The surface covered by the binder was a largely helical face of a Rab-GAP TBC domain-containing protein from Stramenopiles. Leucine and aromatic side chains made up much of it, with loops and acidic residues alongside. The binder, a 63-residue minibinder, lay across this face with two helices.

The target sequence was MQDIEADSYWCLTKLLDDIQVGVHPGLQRMVQRMEDLVRRCDGDLHGHIVETEQVQFVQFAFRWMNCLLMRECPLGAIVRLWDTYLCEESGFESFHVYVCAAILMTFGDQLKEMQFQDLVLFLQKLPTNEWAEDDIEPLLSRAYILQTYFADAPNHIPHK

The starting binder sequence was HPMTFEEQIEESIEILRILRQRALDKAEGASEEHSESVFRYMARLAQAGVNNLELIIEEEAAQ

Computed backbone of the complex, before any changes:
């Protein structure tokens, strides 16, 4: 644990742990979509979290969705992430689901070795406090790839 | 010149205010109600961050 007297060690993420904000509409649907995506992309990871360790996605993913990762990443990383979201005319909600899935799968190998208590603690306090723009770029690339391969396009388009 | 803790907080507040304004501008330009609401929600998150950091500065000044 770093000494608070070392002022250059303060991470904005810790300072925002107490931020108070309402609940985003559609939060449950976003969490469900994230879980479905992870199940399709990495069934072993999903099975480990949900079936073996009995962790529900809502135990960690609500905050990731509700605060748009503001409580998980340093502000510099958030600036890069939100800049991408702000470039979208139709909004960012669907893409954010893929970003959260990409984060979870980034840690997939570590998570598969954790049991319930360590797993929940890890997911509620991701080791991302040193992330910067350079860490966000690969995350965005992975999220884009996931979106491209697993887009919510209908299986059937009746008018076309 | 290394930044003090208070200077880092003040810089973070300014960054959050810029993000808030960008989100509000995007919400005003949104073509549908759902898109408007998510960008307004992003702006509220940024403002909540500002409020929290301003309280921290106020506590430091009172000591």
């Amino acid at each position: 644990m770093q000494d608070i007297e070392a002022d250059s060690y303060w991470c904005l993420t810790k300072l925002l742990d107490d931020i108070q904000v309402g609940v985003h509409p559609g939060l449950q649907r976003m969490v469900q979509r994230m879980e479905d995506l992870v199940r399709r992309c990495d069934g072993d990871l999903h099975g480990h979290i949900v079936e073996t360790e009995q962790v529900q996605f809502v135990q960690f993913a609500f905050r990731w969705m509700n605060c748009l990762l503001m409580r998980e990443c340093p502000l510099g990383a958030i600036v890069r992430l939100w800049d991408t979201y702000l470039c979208e005319e139709s909004g960012f909600e669907s893409f954010h689901v893929y970003v959260c899935a990409a984060i979870l799968m980034t840690f997939g190998d570590q998570l598969k070795e954790m049991q319930f208590q360590d797993l929940v603690l890890f997911l509620q306090k991701l080791p991302t406090n040193e992330w910067a723009e350079d860490d966000i770029e690969p995350l965005l690339s992975r999220a884009y790839i996931l979106q491209t391969y697993f887009a919510d396009a209908p299986n059937h388009i009746p008018h076309k | 010149h290394p930044m003090t803790f208070e200077e880092q907080i003040e810089e973070s507040i300014e960054i959050l205010r810029i993000l808030r304004q960008r989100a509000l501008d995007k919400a005003e330009g949104a073509s549908e109600e759902h898109s408007e609401s998510v960008f307004r929600y992003m702006a509220r998150l940024a403002q909540a961050g500002v409020n929290n950091l301003e309280l921290i500065i106020e506590e430091e000044a009172a000591q």

All structures and binding changes described here were computed, and none was measured in the laboratory. Each variant was built on the best design so far and compared with it.

The binder was first modified through M42F, and its predicted affinity fell. Met42, on the second helix, had lain among the target's Leu68, Trp82, Tyr85, Leu86 and Phe92. Phenylalanine reached all but Tyr85, and the salt bridge from binder Lys26 to target Glu89 also disappeared. In these surroundings, a rigid ring may have fitted less easily than flexible methionine.

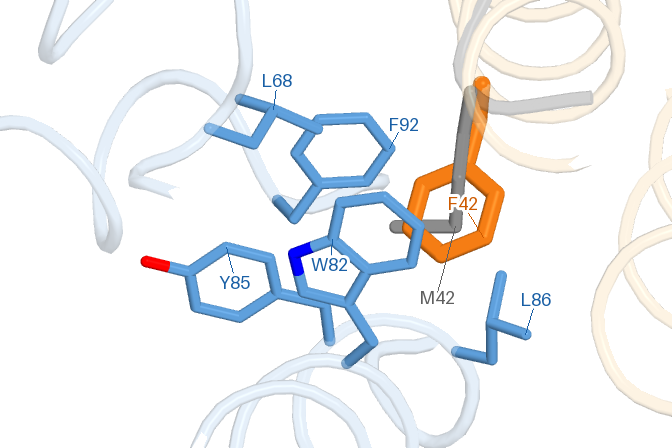
M42F is shown with the old side chain in gray, the new one in orange, and target Leu68, Trp82, Tyr85, Leu86 and Phe92 in blue. Each close-up shows one of several predicted models, with close polar atoms joined by dashes; the text goes by what most predictions agree on, which may be fewer bonds.

Versus the starting design, the S12G variant was predicted to be the stronger binder. Position 12, on the first helix, only grazed the target's Leu12 and Leu75 before and after. The gains came elsewhere, as binder Leu45 met target Met70 and binder Leu53 met target Leu16. Removing the side chain perhaps let the helices settle more closely, and the swap was carried forward.

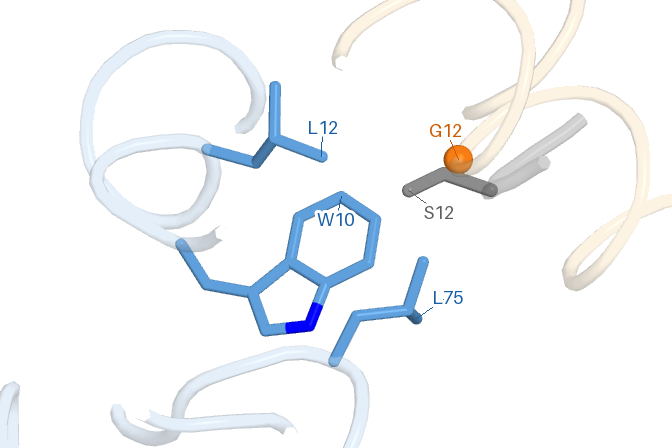
S12G is shown near target Trp10, Leu12 and Leu75.

Carrying M42F on this new background, the binder underperformed the best design so far in modelled binding. The ring again missed the target's Tyr85, and binder Leu53 lost its recent contact with target Leu16. Glycine at position 12 had apparently not made phenylalanine easier to accommodate.

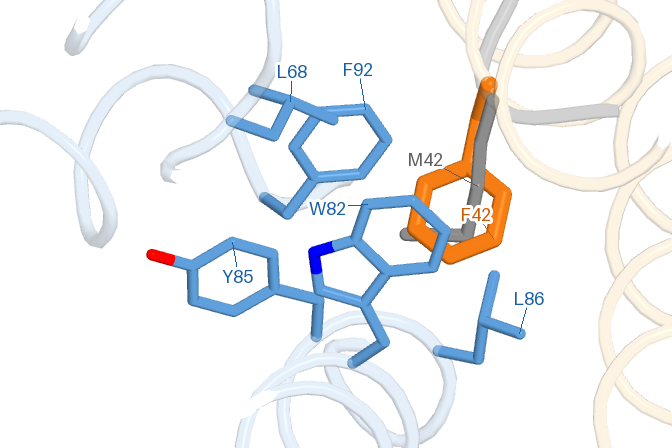
M42F is shown among target Leu68, Trp82, Tyr85, Leu86 and Phe92.

The I9L change was neutral for predicted binding. Isoleucine, early in the first helix, had rested against the target's Leu12, whereas leucine only brushed target Leu12 and Leu15. That contact seemed to contribute little, and the swap was not kept.

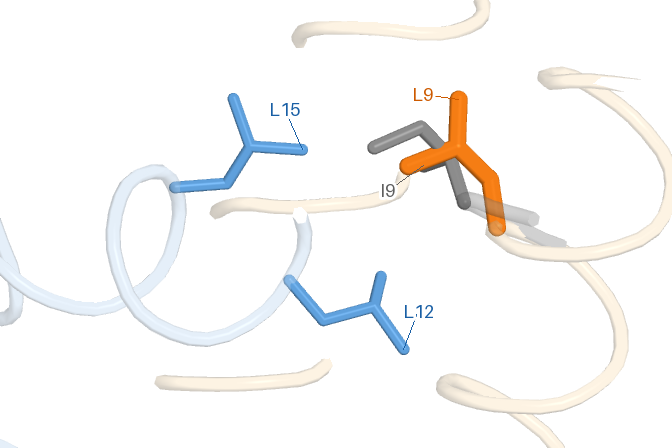
I9L is shown beside target Leu12 and Leu15.

With M42L+L53V, the modelled complex seemed more loosely bound. Leucine at 42 retained the target's Leu68, Trp82 and Phe92 but missed Tyr85 and Leu86, while valine at 53 no longer reached target Leu16. Both swaps preserved hydrophobicity while shortening reach, and either could have accounted for the decline.

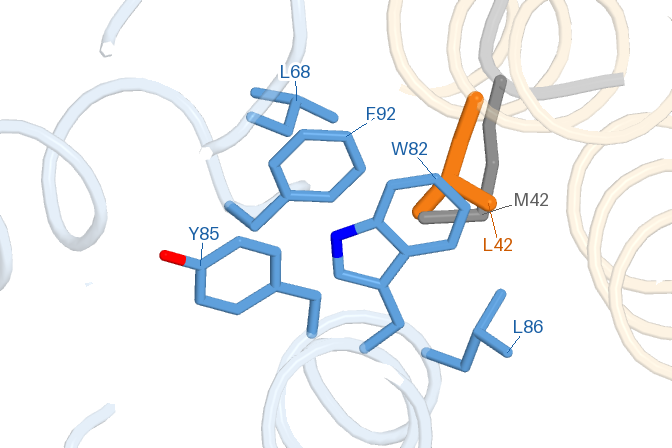
M42L is shown among target Leu68, Trp82, Tyr85, Leu86 and Phe92.

When the binder was modified through H34R+M42L, its computed affinity dropped. Arginine at 34, on the second helix, lost histidine's hydrogen bond to target Glu93 and formed no salt bridge despite its charge. Leu42 again fell short of the target's Tyr85 and Leu86. The repetition cast suspicion on leucine, although it was never tested alone.

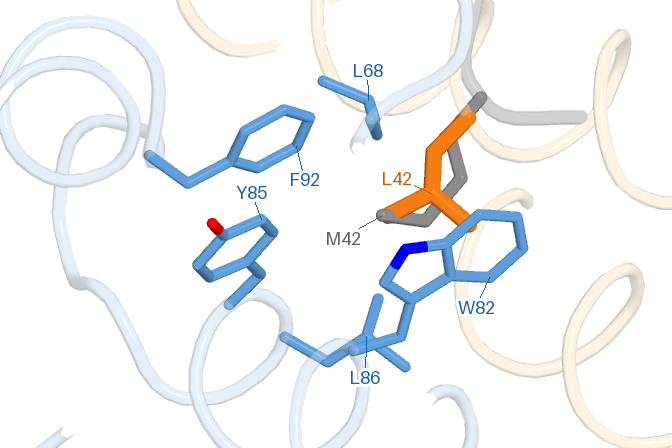
M42L, here made together with H34R, is shown near target Leu68, Trp82 and Phe92.

Relative to the best design so far, the G12I+I56Y variant was expected to be the weaker binder. Tyrosine at 56 preserved the contact with target Leu15. Isoleucine at 12 pressed against the target's Leu12 and Leu75, but binder Leu16 lost its own hold on Leu75, suggesting that the added bulk displaced a neighbour.

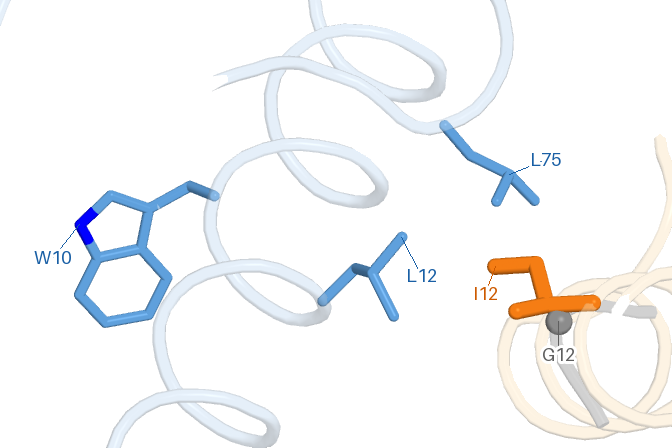
G12I is shown near target Trp10, Leu12 and Leu75.

Bearing G12I alone, the binder fell far short of the best design so far in predicted binding. Isoleucine touched target Leu75, while binder Leu53 parted from target Leu16. This swap was thus costly by itself, probably because a branched side chain crowded a spot with little room. An added hydrophobic contact was no guarantee of a better fit.

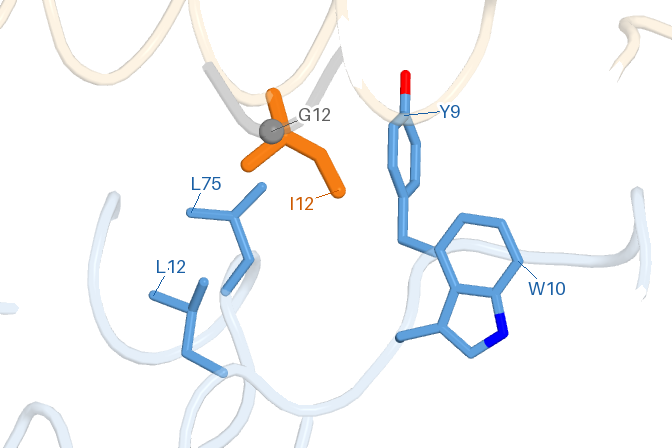
G12I is shown near target Tyr9, Trp10, Leu12 and Leu75.

The M42Q change severely hurt predicted binding, and the variant could not be placed reliably on the target. Glutamine resembles methionine in size, but its amide needs hydrogen-bond partners. The hydrophobic pocket around the target's Leu68, Trp82 and Phe92 presumably offered little to compensate for burying it.

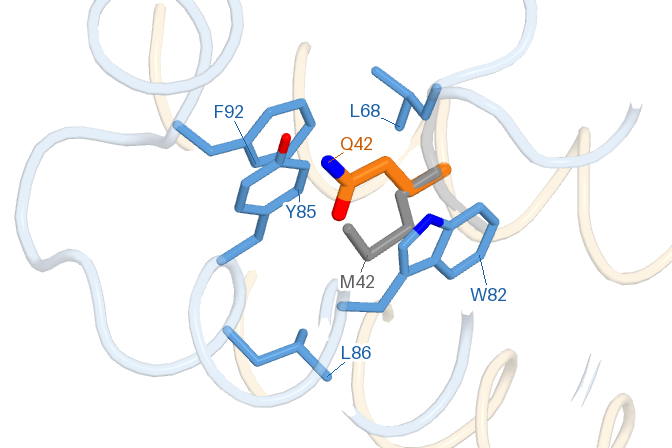
M42Q is shown laid onto the earlier design's pose, among target Leu68, Trp82, Tyr85, Leu86 and Phe92.

With E14M+N52L, the computed complex seemed about as tightly bound as before. Position 14 had no lasting target contact in either form. At 52, asparagine's hydrogen bond to the backbone of target Leu15 gave way to leucine contacts with the target's Leu16, Asp18 and Ile19. The exchange may have been roughly even, and neither swap was retained.

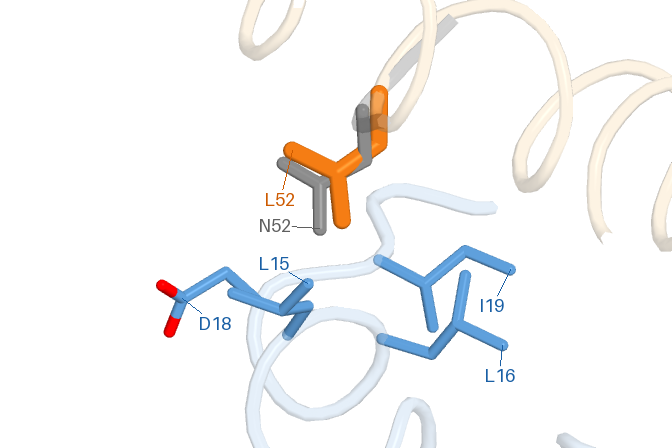
N52L is shown beside target Leu15, Leu16, Asp18 and Ile19.

The binder was next modified through Y41H+M42F, and its predicted affinity rose. Tyr41 had lain against the target's Val21, His24 and Asn66, hydrogen bonding to Asn66 and to the backbone of Gly22. The smaller histidine bonded to the backbones of Val21 and Asn66 and leaned on Val23 and His24. Phe42 now reached all of methionine's former partners, including Tyr85.

The binder also shifted as a whole: its Ile15 and Leu16 left target Leu75 and engaged Val79 and Trp82, respectively. Since phenylalanine had been unfavorable beside Tyr41, histidine may have allowed a placement that accommodated the ring. Y41H was not tested alone, however, so the gain belonged to the pair, and both swaps were carried forward.

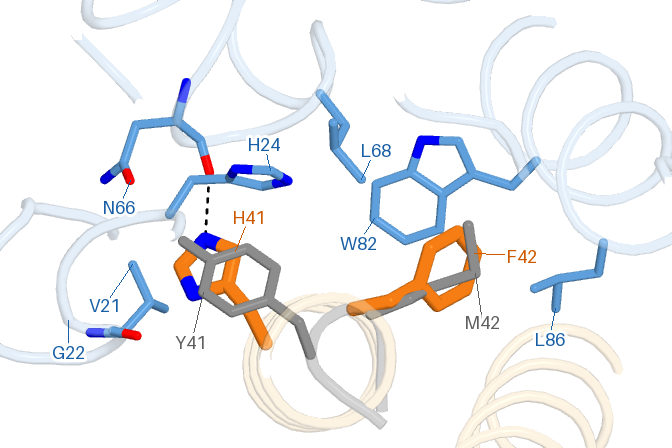
Y41H+M42F is shown with target Val21, Gly22, His24, Asn66, Leu68, Trp82 and Leu86.

Against this new best design, the F5I+L16I variant was predicted to be an equally good binder. Isoleucine at 5 gained a contact with target Ile4, while isoleucine at 16 kept target Val79 but lost Trp82. Binder Phe42 also lost target Tyr85, so that contact alone was unlikely to explain the earlier results at 42. The swaps were left behind.

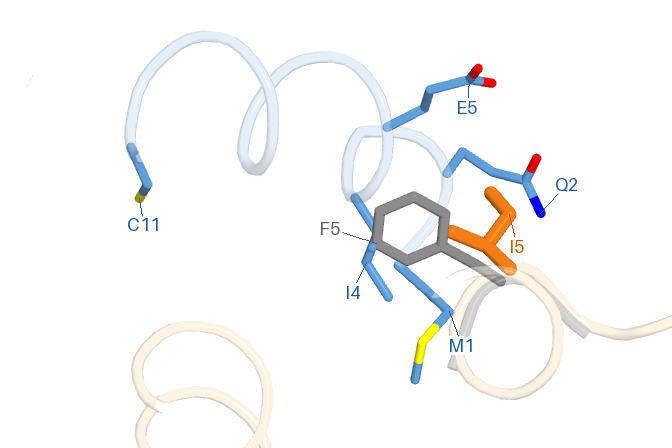
F5I is shown near target Met1, Gln2, Ile4, Glu5 and Cys11.

Carrying S37L, the binder roughly matched the best design so far in computed binding. Serine and leucine both rested against Pro25 in a target loop. The larger side chain found no further partner, which may explain why it offered no advantage, and serine was retained.

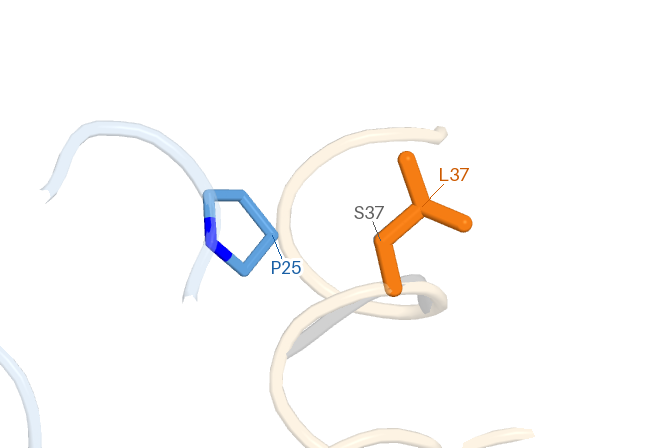
S37L is shown beside target Pro25.

The A23G change greatly weakened modelled binding. Alanine's methyl group had sat against target Leu86, which glycine scarcely reached, and contacts from binder Leu19 to target Asp83 and binder Phe42 to target Tyr85 were lost. Glycine probably both left a gap and made the first helix less stable. Its benefit at position 12 did not transfer here.

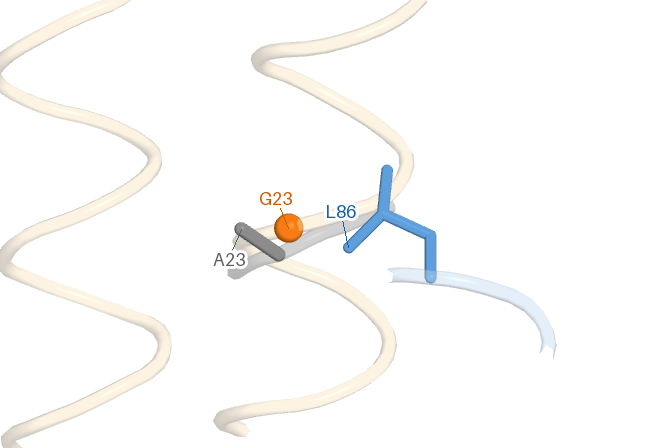
A23G is shown beside target Leu86.

With L19K+F39Y, the predicted complex seemed far more loosely bound. Lysine at 19 formed a salt bridge with target Asp83 but gave up leucine's contact with Trp82. Tyrosine at 39 kept target Phe92 and lost Leu86. The new charge pair plausibly could not repay the cost of placing a charged group in a hydrophobic patch, although the two swaps were not separated here.

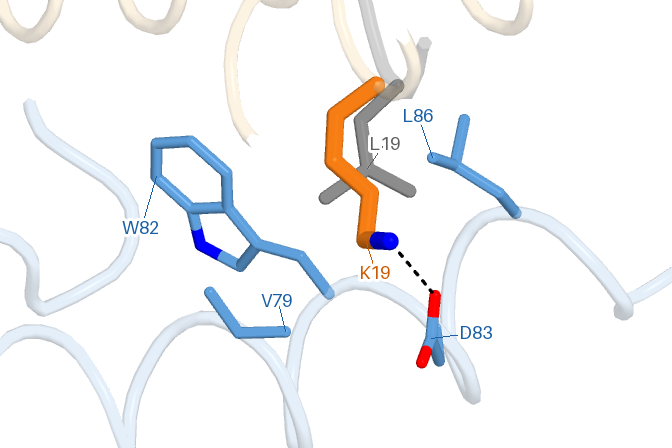
L19K is shown among target Val79, Trp82, Asp83 and Leu86.

Once the binder was modified through R22Q+L45Q, its predicted affinity fell steeply, and no dependable bound arrangement emerged. Arg22 had formed a salt bridge with target Asp83, and Leu45 had nestled among the target's Val21, Cys67, Leu68 and Trp82. Glutamine removed the charge at one site and brought polarity to the other, so either swap could have been responsible.

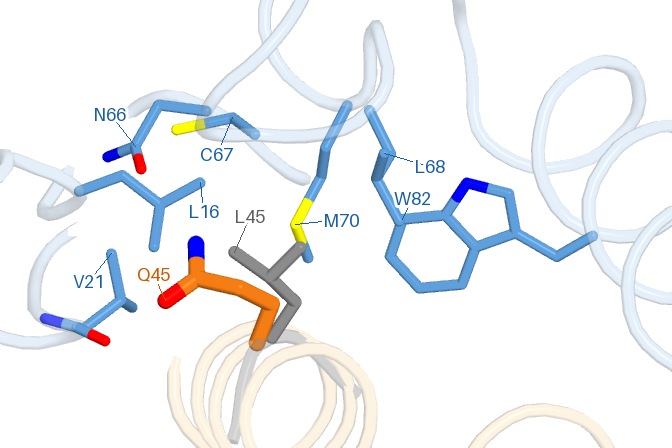
L45Q is shown laid onto the earlier design's pose, near target Val21, Cys67, Leu68 and Trp82.

Compared with the best design so far, the E6Y+G12S variant was predicted to be much the weaker binder. Position 6 stayed clear of the target, and restoring serine at 12 removed only a faint touch on target Leu75. The contacts did not explain so large a loss. It agreed with the earlier preference for glycine, but tyrosine may also have contributed.

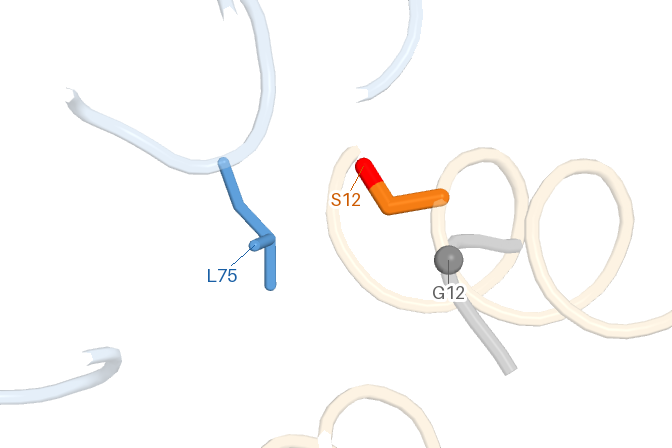
G12S is shown near target Leu75.

Bearing F39Y+E60V, the binder was about level with the best design so far in modelled binding, and neither swap was adopted. Tyr39 kept phenylalanine's contacts with the target's Leu86 and Phe92, while position 60 remained off the interface. This tolerance of tyrosine pointed to lysine as the likelier cause of the loss with L19K+F39Y.

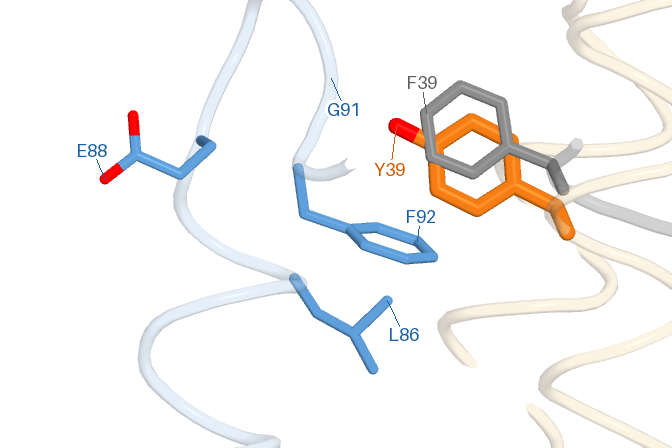
F39Y is shown near target Leu86, Glu88, Gly91 and Phe92.

The L45Y+N52F change badly hurt predicted binding and left the binder's position uncertain. Leu45 had occupied the hollow beside the target's Leu68 and Trp82, and Asn52 had hydrogen bonded to the backbone of target Leu12. Because leucine had been tolerated at 52 on an earlier background, crowding by tyrosine at 45 was a reasonable suspect, though unproven.

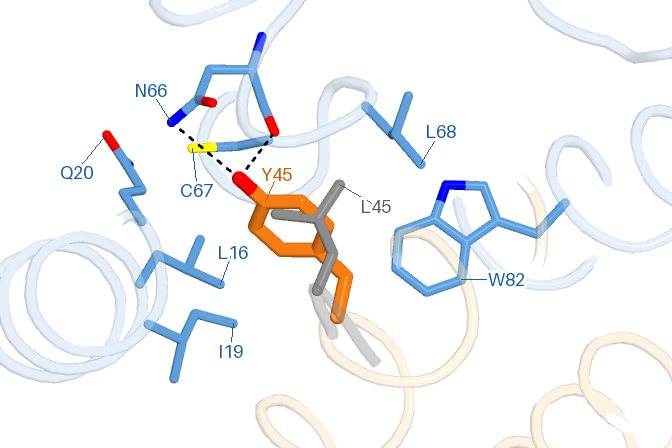
L45Y is shown laid onto the earlier design's pose, near target Asn66, Cys67, Leu68 and Trp82.

The best design overall carried S12G+Y41H+M42F. It was predicted to bind far better than the starting design, and its interface was modelled with confidence.

Its sequence was HPMTFEEQIEEGIEILRILRQRALDKAEGASEEHSESVFRHFARLAQAGVNNLELIIEEEAAQ

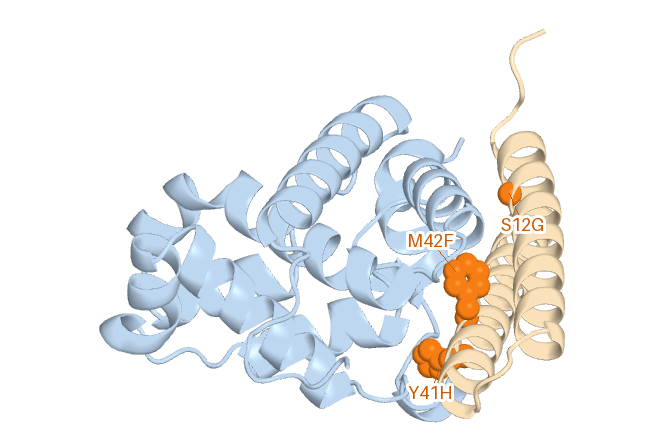
The whole final complex is shown with the target in pale blue, the binder in pale orange, and side chains that differ from the start as orange spheres.

Taken together, the predictions favored a binder that covered the target's Leu68, Trp82, Leu86 and Phe92 with closely fitting hydrophobic side chains. Binder positions 19, 42 and 45 formed this core, with leucine at 19 and 45 and phenylalanine at 42. That ring was favored only alongside His41, which hydrogen bonded to the target backbone at Val21 and Asn66. With tyrosine at 41, methionine was preferred. Around the core, the best design kept Arg22 paired with target Asp83 and His34 bonded to target Glu93, although neither was tested alone.

The predictions also favored glycine at binder position 12 and alanine at 23, against target Leu86. Positions 9, 37, 39 and 52 tolerated some substitution without gain. The clearest things to avoid were bulk at 12, glycine at 23 and a polar side chain at 42. Paired swaps argued less directly against a charge at 19, leucine at 42, and polar or bulky aromatic residues at 45.